Recognition of RuvC by a designed minibinder

The surface that this 93-residue minibinder covers is made of helices, the loops that adjoin them and a stretch of strand. It offers exposed backbone groups alongside a mixture of nonpolar and charged side chains. It belongs to the crossover junction endodeoxyribonuclease RuvC from Candidatus Acetothermia bacterium, a member of the enzyme family that resolves Holliday junctions.

Target sequence: MRVLGVDPGLAACGYGVVEESGEGLRPLACGTVRTSSQAPLPSRLGKIYRELHRVVEEYEPDAVAVEEVYLARNAPSAMLTAQVVGVIKLLAEGRALKSYAPREIKKWITGSGSAPKDQMLRMMEHLLSTQDLASDHAADALAVAVCALFDEGR

Starting binder sequence: GLEVMAKRLINSSGKKEVLLLVDLDEDSGFRIFVDEEGKMDVIFSNDDDPKITDEPIKVGKRLAEYIRKNYPNGVPSSKEADELYKKFAKEEQ

Co-folded model of the target and the binder:
């Protein structure tokens, strides 16, 4: 099973493709789509769409998993991130779509929704058999993908 | 409540491992990795979690070893893993 995980953000949108097989969990691709704050909003959203659409075409994931942003208050950055989430959901047309709160992702990965960032990174490095995960948007997106794979296995 | 799941992994050295995921409740759990030689690495959800005591870990390690030996190319179902964990926990009392 192959999942595209997404850490949404207008300035930086993380993506990661993880495959689960009899050989375990394998990261197939990851990266960050960056957009300029000086570019018009439609151009920024369009860049995110085109870059992630290319990833979907190349890797053909069975599911798209996205970190949902919950608004406890009306914040301008959260509203822009919600628009990015809308673009991501469009990319999931014809595929399974999974959405996770930040606490749910931490719980699936570590067993606690309040796990510290470095504990999340230690666990992800072990699960993906890598030692060079930076604490960045691509790593966060890989965690969303792994969360969805674990969720599917229950 | 208690939830137990197992998976097969390939580690950074290319060797097979068993991953045991033990959730004690909504906010407490740990993960055990056991290699082909029985060497274990235990990773906690929180290093200072008072609910993760020696007994849950001992039961988890016993289950991880059992899976390594009795499921050489697979893992038990989540239902079977839950039942085995509970069985081993009772035997430790």
């Amino acid at each position: 099973m192959r999942v595209l995980g997404v850490d949404p953000g207008l300035a930086a949108c993380g993506y990661g493709v993880v495959e689960e097989s009899g050989e375990g969990l394998r990261p197939l691709a990851c990266g960050t789509v960056r957009t300029s704050s000086q570019a018009p909003l439609p151009s920024r959203l369009g860049k995110i769409y085109r870059e992630l659409h290319r990833v979907v075409e190349e890797y053909e994931p069975d599911a798209v998993a996205v970190e949902e942003v919950y608004l406890a208050r009306n914040a301008p950055s959260a509203m822009l991130t919600a628009q990015v989430v809308g673009v991501i959901k469009l990319l999931a047309e014809g595929r399974a779509l999974k959405s996770y709160a930040p606490r749910e992702i931490k719980k699936w990965i570590t067993g606690s929704g309040s796990a510290p960032k470095d504990q999340m990174l230690r666990m992800m490095e072990h699960l993906l058999s890598t030692q060079d995960l930076a604490s960045d948007h691509a790593a966060d997106a890989l965690a969303v993908a792994v969360c969805a794979l674990f969720d599917e296995g229950r | 409540g208690l939830e137990v799941m197992a998976k097969r992994l390939i580690n950074s050295s290319g060797k097979k491992e068993v991953l045991l995921l033990v959730d004690l409740d909504e906010d407490s759990g740990f993960r055990i990795f056991v290699d082909e030689e029985g060497k274990m690495d235990v990773i906690f959800s929180n290093d200072d979690d008072p609910k993760i005591t020696d007994e849950p870990i001992k039961v988890g390690k016993r289950l991880a070893e059992y899976i390594r030996k009795n499921y050489p190319n697979g893992v038990p179902s989540s239902k079977e893993a839950d039942e085995l964990y509970k069985k081993f926990a009772k035997e430790e009392q």

The binder faces the target with four strands and their loops. Each mutant is made from the best design so far, called the template, and is compared with it. All structures and verdicts here come from computed predictions of the interface, and none rests on a measured affinity.

R31V, in the binder's third strand, is predicted to be severely damaging. In the template, Arg31 donates hydrogen bonds to the backbone of target Lys107 and Trp108 and lies against target Thr110 and Met123. With valine, the binder cannot be placed reliably on the target. A short, branched side chain has neither the reach nor the donor groups of arginine, which probably accounts for the loss.

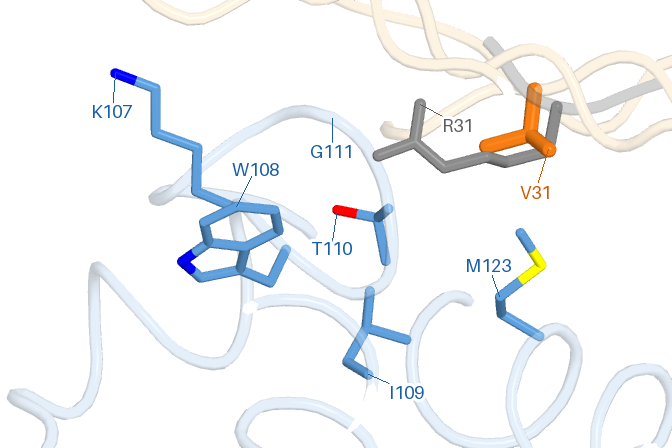
Close-up of R31V near target Lys107, Trp108, Thr110 and Met123, with the old side chain in gray, the new one in orange and target residues in blue. Dashes in these pictures mark polar contacts in a single prediction; the text counts only contacts that most of the models share.

F33Q, two places along the same strand, is also predicted to be highly damaging. The binder's Phe33 rests on a patch formed by target Met123, His126 and Leu127, whereas the mutant has no dependable docked arrangement. This largely nonpolar helical surface presumably makes a poor partner for an amide that must shed water to lie against it.

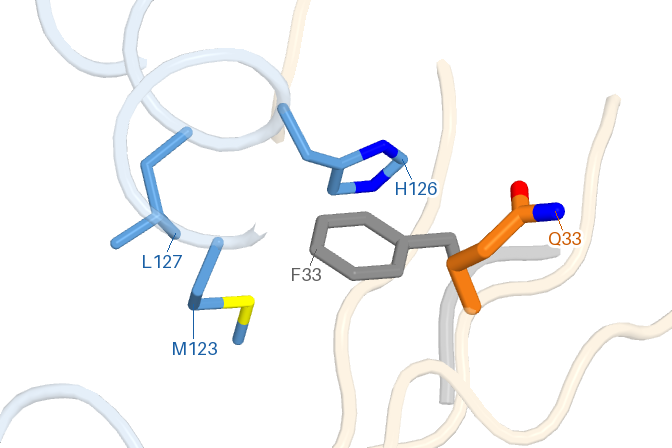
Close-up of F33Q with target Met123, His126 and Leu127.

For R31E, the prediction is again one of severe damage. No convincing complex emerges once the binder's Arg31 is gone, along with its hydrogen bonds to target Lys107 and Trp108. Glutamate is longer and more polar than valine, but its carboxylate cannot donate to backbone carbonyls and would tend to repel them. Polarity alone does not seem to satisfy this site.

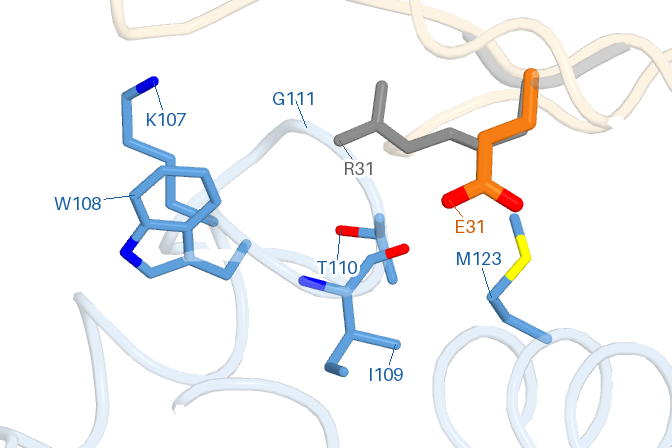
Close-up of R31E, laid onto the template's pose, with target Lys107, Trp108, Thr110 and Met123.

S45G, in the loop after the binder's fourth strand, is predicted to be advantageous. Serine sits against target Thr110, Gly111 and Ser112, while glycine only grazes this region. Elsewhere, binder Arg8 and Asn11 gain hydrogen bonds to target Gly22 and Ser129, respectively, and binder Asp23 meets target Lys107, although binder Asp27 loses its bond to target Ser112. Removing the side chain may let the whole binder settle more comfortably. This mutant becomes the template.

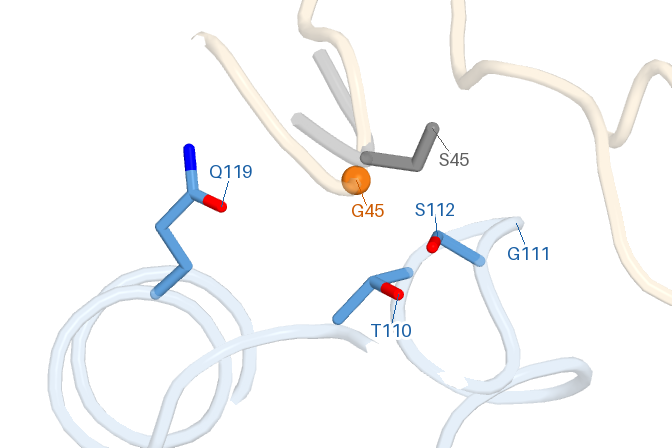
Close-up of S45G with target Thr110, Gly111, Ser112 and Gln119.

L9V, in the binder's first strand, is predicted to be advantageous as well. Leucine contacts target Leu25 and Leu127, and the shorter valine only brushes target Gly24 and Leu127. Meanwhile, binder Arg8 gains a salt bridge to target Glu23, binder Asn11 meets target His126, and the backbone of binder Gly45 bonds to target Thr110. The benefit may therefore come from a better fit of the surrounding residues. Val9 is carried forward.

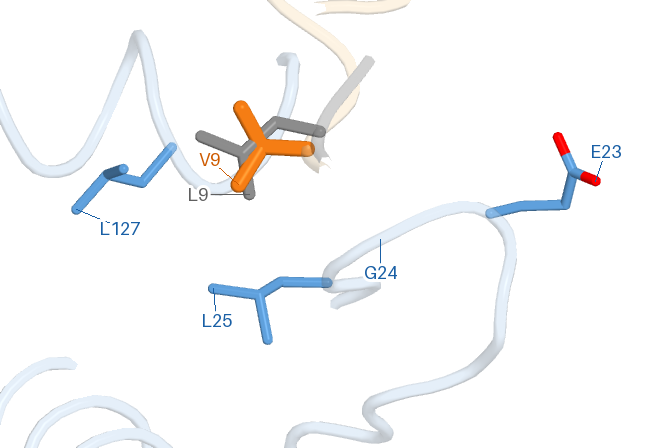
Close-up of L9V with target Glu23, Gly24, Leu25 and Leu127.

G45Y is predicted to be strongly damaging. The template's Gly45 makes backbone hydrogen bonds with target Thr110 and Gln119, whereas tyrosine leans on target Ala115 instead. Binder Arg8 also loses its links to target Gly22 and Glu23. Glycine, serine and tyrosine thus fare progressively worse with size, suggesting that this loop needs room to bring its backbone close to the target.

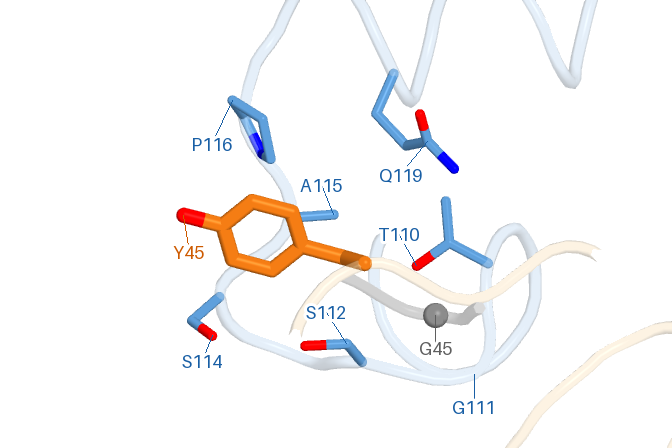
Close-up of G45Y with target Thr110, Ala115 and Gln119.

R8P, in the binder's first strand, is predicted to be tolerated. Arginine's hydrogen bond to the backbone of target Gly22 and its salt bridge to target Glu23 give way to simple contact between proline and Gly22. Such polar links compete with water and may be worth little here, or small adjustments elsewhere may offset them. With no clear gain, the template keeps Arg8.

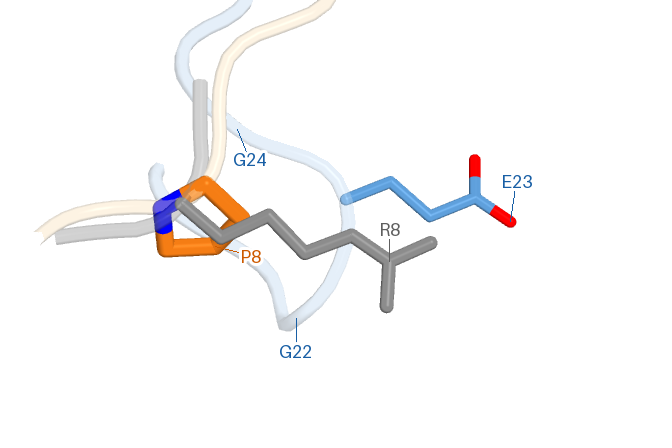
Close-up of R8P with target Gly22, Glu23 and Gly24.

E26Q + N46I + D47E, all in binder loops, is predicted to be damaging. Gln26 loses the backbone hydrogen bond that Glu26 makes to target Lys107. Ile46 touches target Ser112 and Ser114 but cannot reproduce the hydrogen bonds of asparagine to Ser114. Glu47 finds no lasting partner, whereas Asp47 bonds to target Gln119 and pairs with target Arg122. The lost polar contacts plausibly explain the result, though no single change can be blamed.

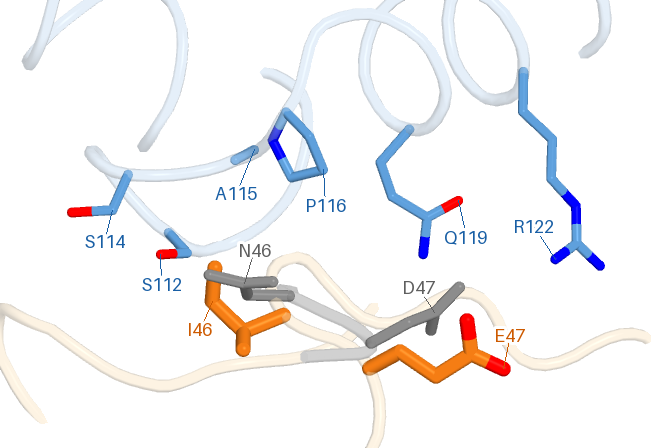
Close-up of N46I + D47E with target Ser112, Ser114, Gln119 and Arg122.

F33N is predicted to be very damaging. The contact of the binder's ring with target Met123, His126 and Leu127 is removed, and the position of the binder becomes uncertain. Asparagine repeats the amide chemistry of glutamine with less reach, supporting the inference that this patch needs a nonpolar cover.

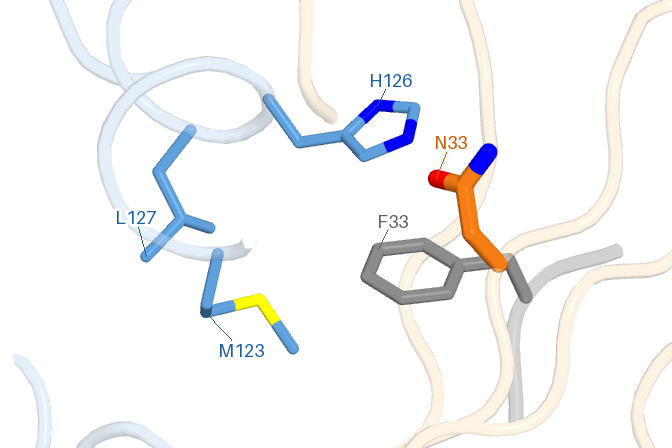
Close-up of F33N with target Met123, His126 and Leu127.

In the binder's second strand, E17L is predicted to be advantageous. Glutamate forms a hydrogen bond with target His126, which leucine scarcely reaches. Contacts shift along the first strand: binder Arg8 gains bonds to the backbone of target Glu23 and Leu25, and binder Val9 now meets that leucine, while contacts with target Gly22, Ser129 and Phe150 are lost. The local contact does not explain the gain, which may be indirect. Leu17 joins the template.

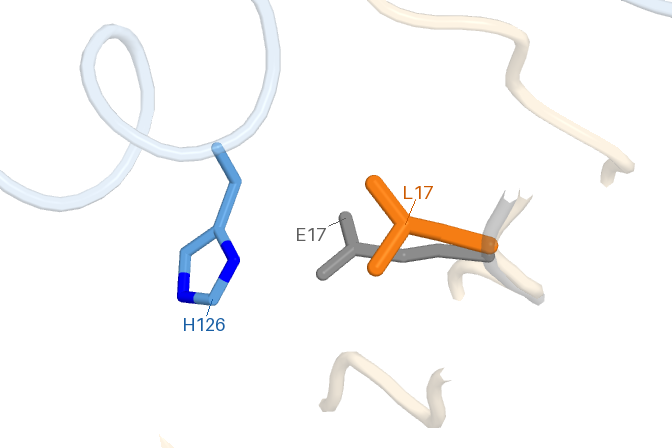
Close-up of E17L with target His126, the old binder laid onto the new pose.

The loop change N46L is predicted to be tolerated. In this template, binder Asn46 only skims target Ser112, and leucine instead rests on target Ser114. Asparagine now has no hydrogen bond to the target to forfeit, which may be why a nonpolar replacement costs little. The template is unchanged.

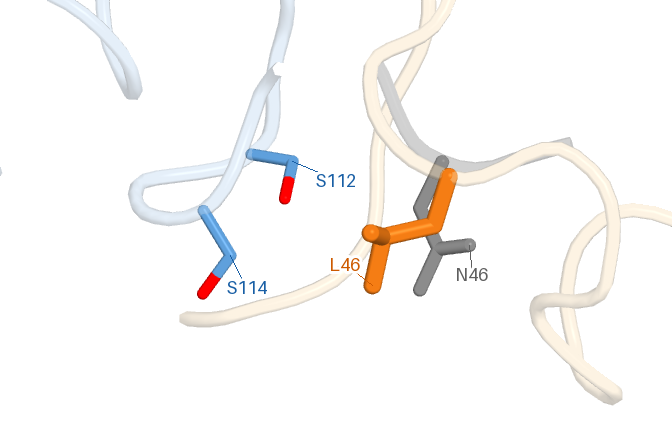
Close-up of N46L with target Ser112 and Ser114.

Prediction marks F33E as severely damaging. Binder Phe33 covers target Met123 and His126 in the template, and with glutamate no trustworthy binding mode is found. Burying a charge against methionine is likely to be costly, in keeping with the results for both amides.

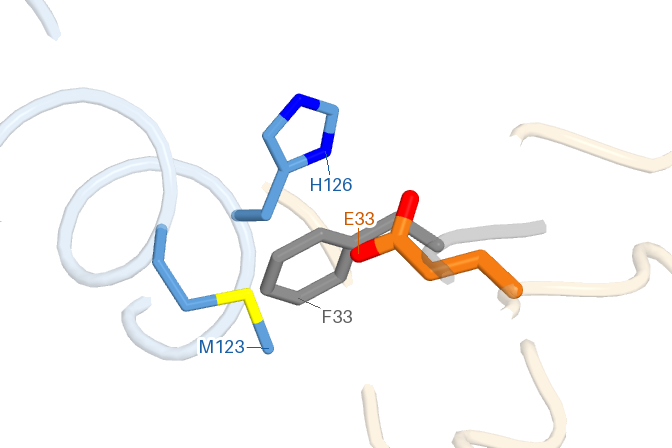
Close-up of F33E with target Met123 and His126.

R31F + F33L + V42Q, spanning the binder's third and fourth strands, is predicted to be damaging. Phe31 lies against target Ile109, Thr110, Gly111 and Met123 and makes a backbone bond to Thr110, but it lacks arginine's bonds to the target carbonyls. Leu33 preserves contact with target Met123 and His126, and Gln42 bonds to target Arg122, as the backbone of Val42 does in the template. The penalty is smaller than for the single changes at 31 or 33, perhaps because nonpolar contact survives at both positions. The individual effects cannot be separated, and none of the changes is kept.

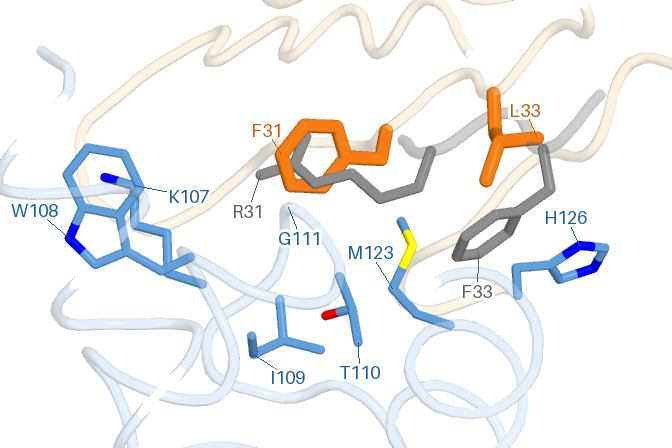
Close-up of R31F + F33L with target Lys107, Trp108, Thr110, Met123 and His126.

L21F + D47P + G74T is predicted to be advantageous. In the binder's second strand, Phe21 retains leucine's contact with target Phe150 and also reaches target Trp108, bringing aromatic rings together. In the loop, Pro47 fits against target Pro116 and Gln119, where aspartate makes only a glancing contact with Gln119. Binder position 74, in another loop, has no persistent target contact as either glycine or threonine. The added packing is a plausible source of the gain, but the credit belongs to the set, and all three changes enter the template.

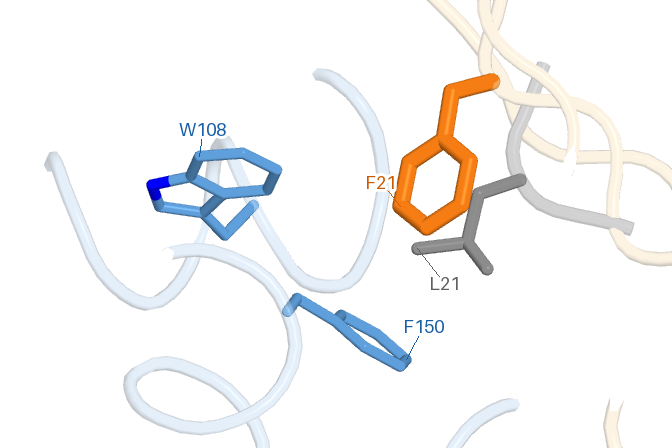
Close-up of L21F with target Trp108 and Phe150.

F21L + F44K + P47E is predicted to be tolerated. Binder Leu21 gives up target Trp108 but still touches Phe150. In the fourth strand, binder Lys44 keeps the backbone hydrogen bond to target Gln119, an interaction that needs no particular side chain. Binder Glu47 trades proline's packing for a salt bridge with target Arg122, and binder Glu3 gains one with target Arg154. These charge pairs may compensate for the lost packing, and in this combination neither Phe21 nor Pro47 appears essential. The template stays as it is.

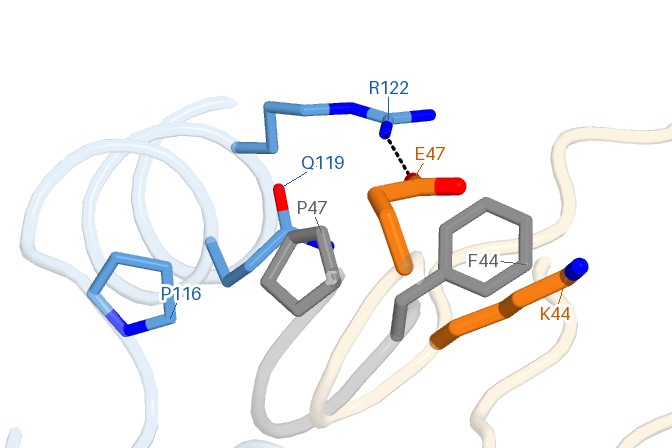
Close-up of F44K + P47E with target Pro116, Gln119 and Arg122.

D27P, in the loop between the binder's second and third strands, is predicted to be damaging. Aspartate lightly touches target Arg103, Lys107, Gly111 and Ser112, and proline retains only the faint contacts with Gly111 and Ser112. The neighbouring binder residues Asp25 and Glu26 lose their backbone hydrogen bonds to target Lys107. Proline probably restricts the shape of the loop, and it also removes a negative charge beside basic target residues. Asp27 is retained.

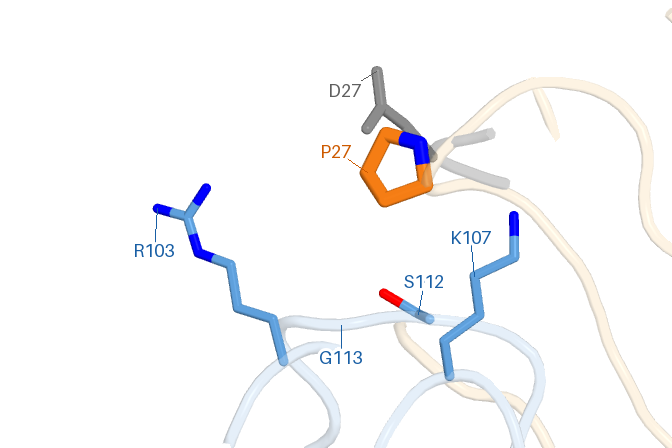
Close-up of D27P with target Arg103, Lys107, Ser112 and Gly113.

The best design in the series carries L9V + E17L + L21F + S45G + D47P + G74T. It ranks far above the starting binder, and its interface is predicted with confidence.

Final binder sequence: GLEVMAKRVINSSGKKLVLLFVDLDEDSGFRIFVDEEGKMDVIFGNPDDPKITDEPIKVGKRLAEYIRKNYPNTVPSSKEADELYKKFAKEEQ

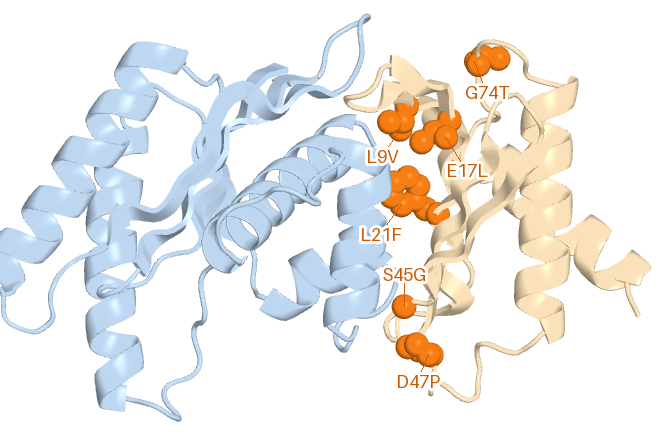
The whole final complex, with the target in pale blue, the binder in pale orange and the side chains that differ from the start as orange spheres.

The predictions favor a binder anchored by its third strand. Position 31 is best served by arginine, which reaches the backbone carbonyls of target Lys107 and Trp108 while lying across Thr110 and Met123. Binder position 33 calls for a large nonpolar side chain, with phenylalanine the best supported, over target Met123, His126 and Leu127. Glycine is preferred at binder position 45, where the backbone bonds to target Thr110.

Around this core, the predictions favor valine at binder position 9 and leucine at 17. Binder Phe21, against target Trp108 and Phe150, and binder Pro47, against target Pro116 and Gln119, are supported as a set with binder Thr74, although a combination with leucine at 21, lysine at 44 and glutamate at 47 does about as well. Binder positions 8 and 46 allow some latitude. The changes to avoid are polar or charged residues at 33, short or acidic ones at 31, bulk at 45 and proline at 27.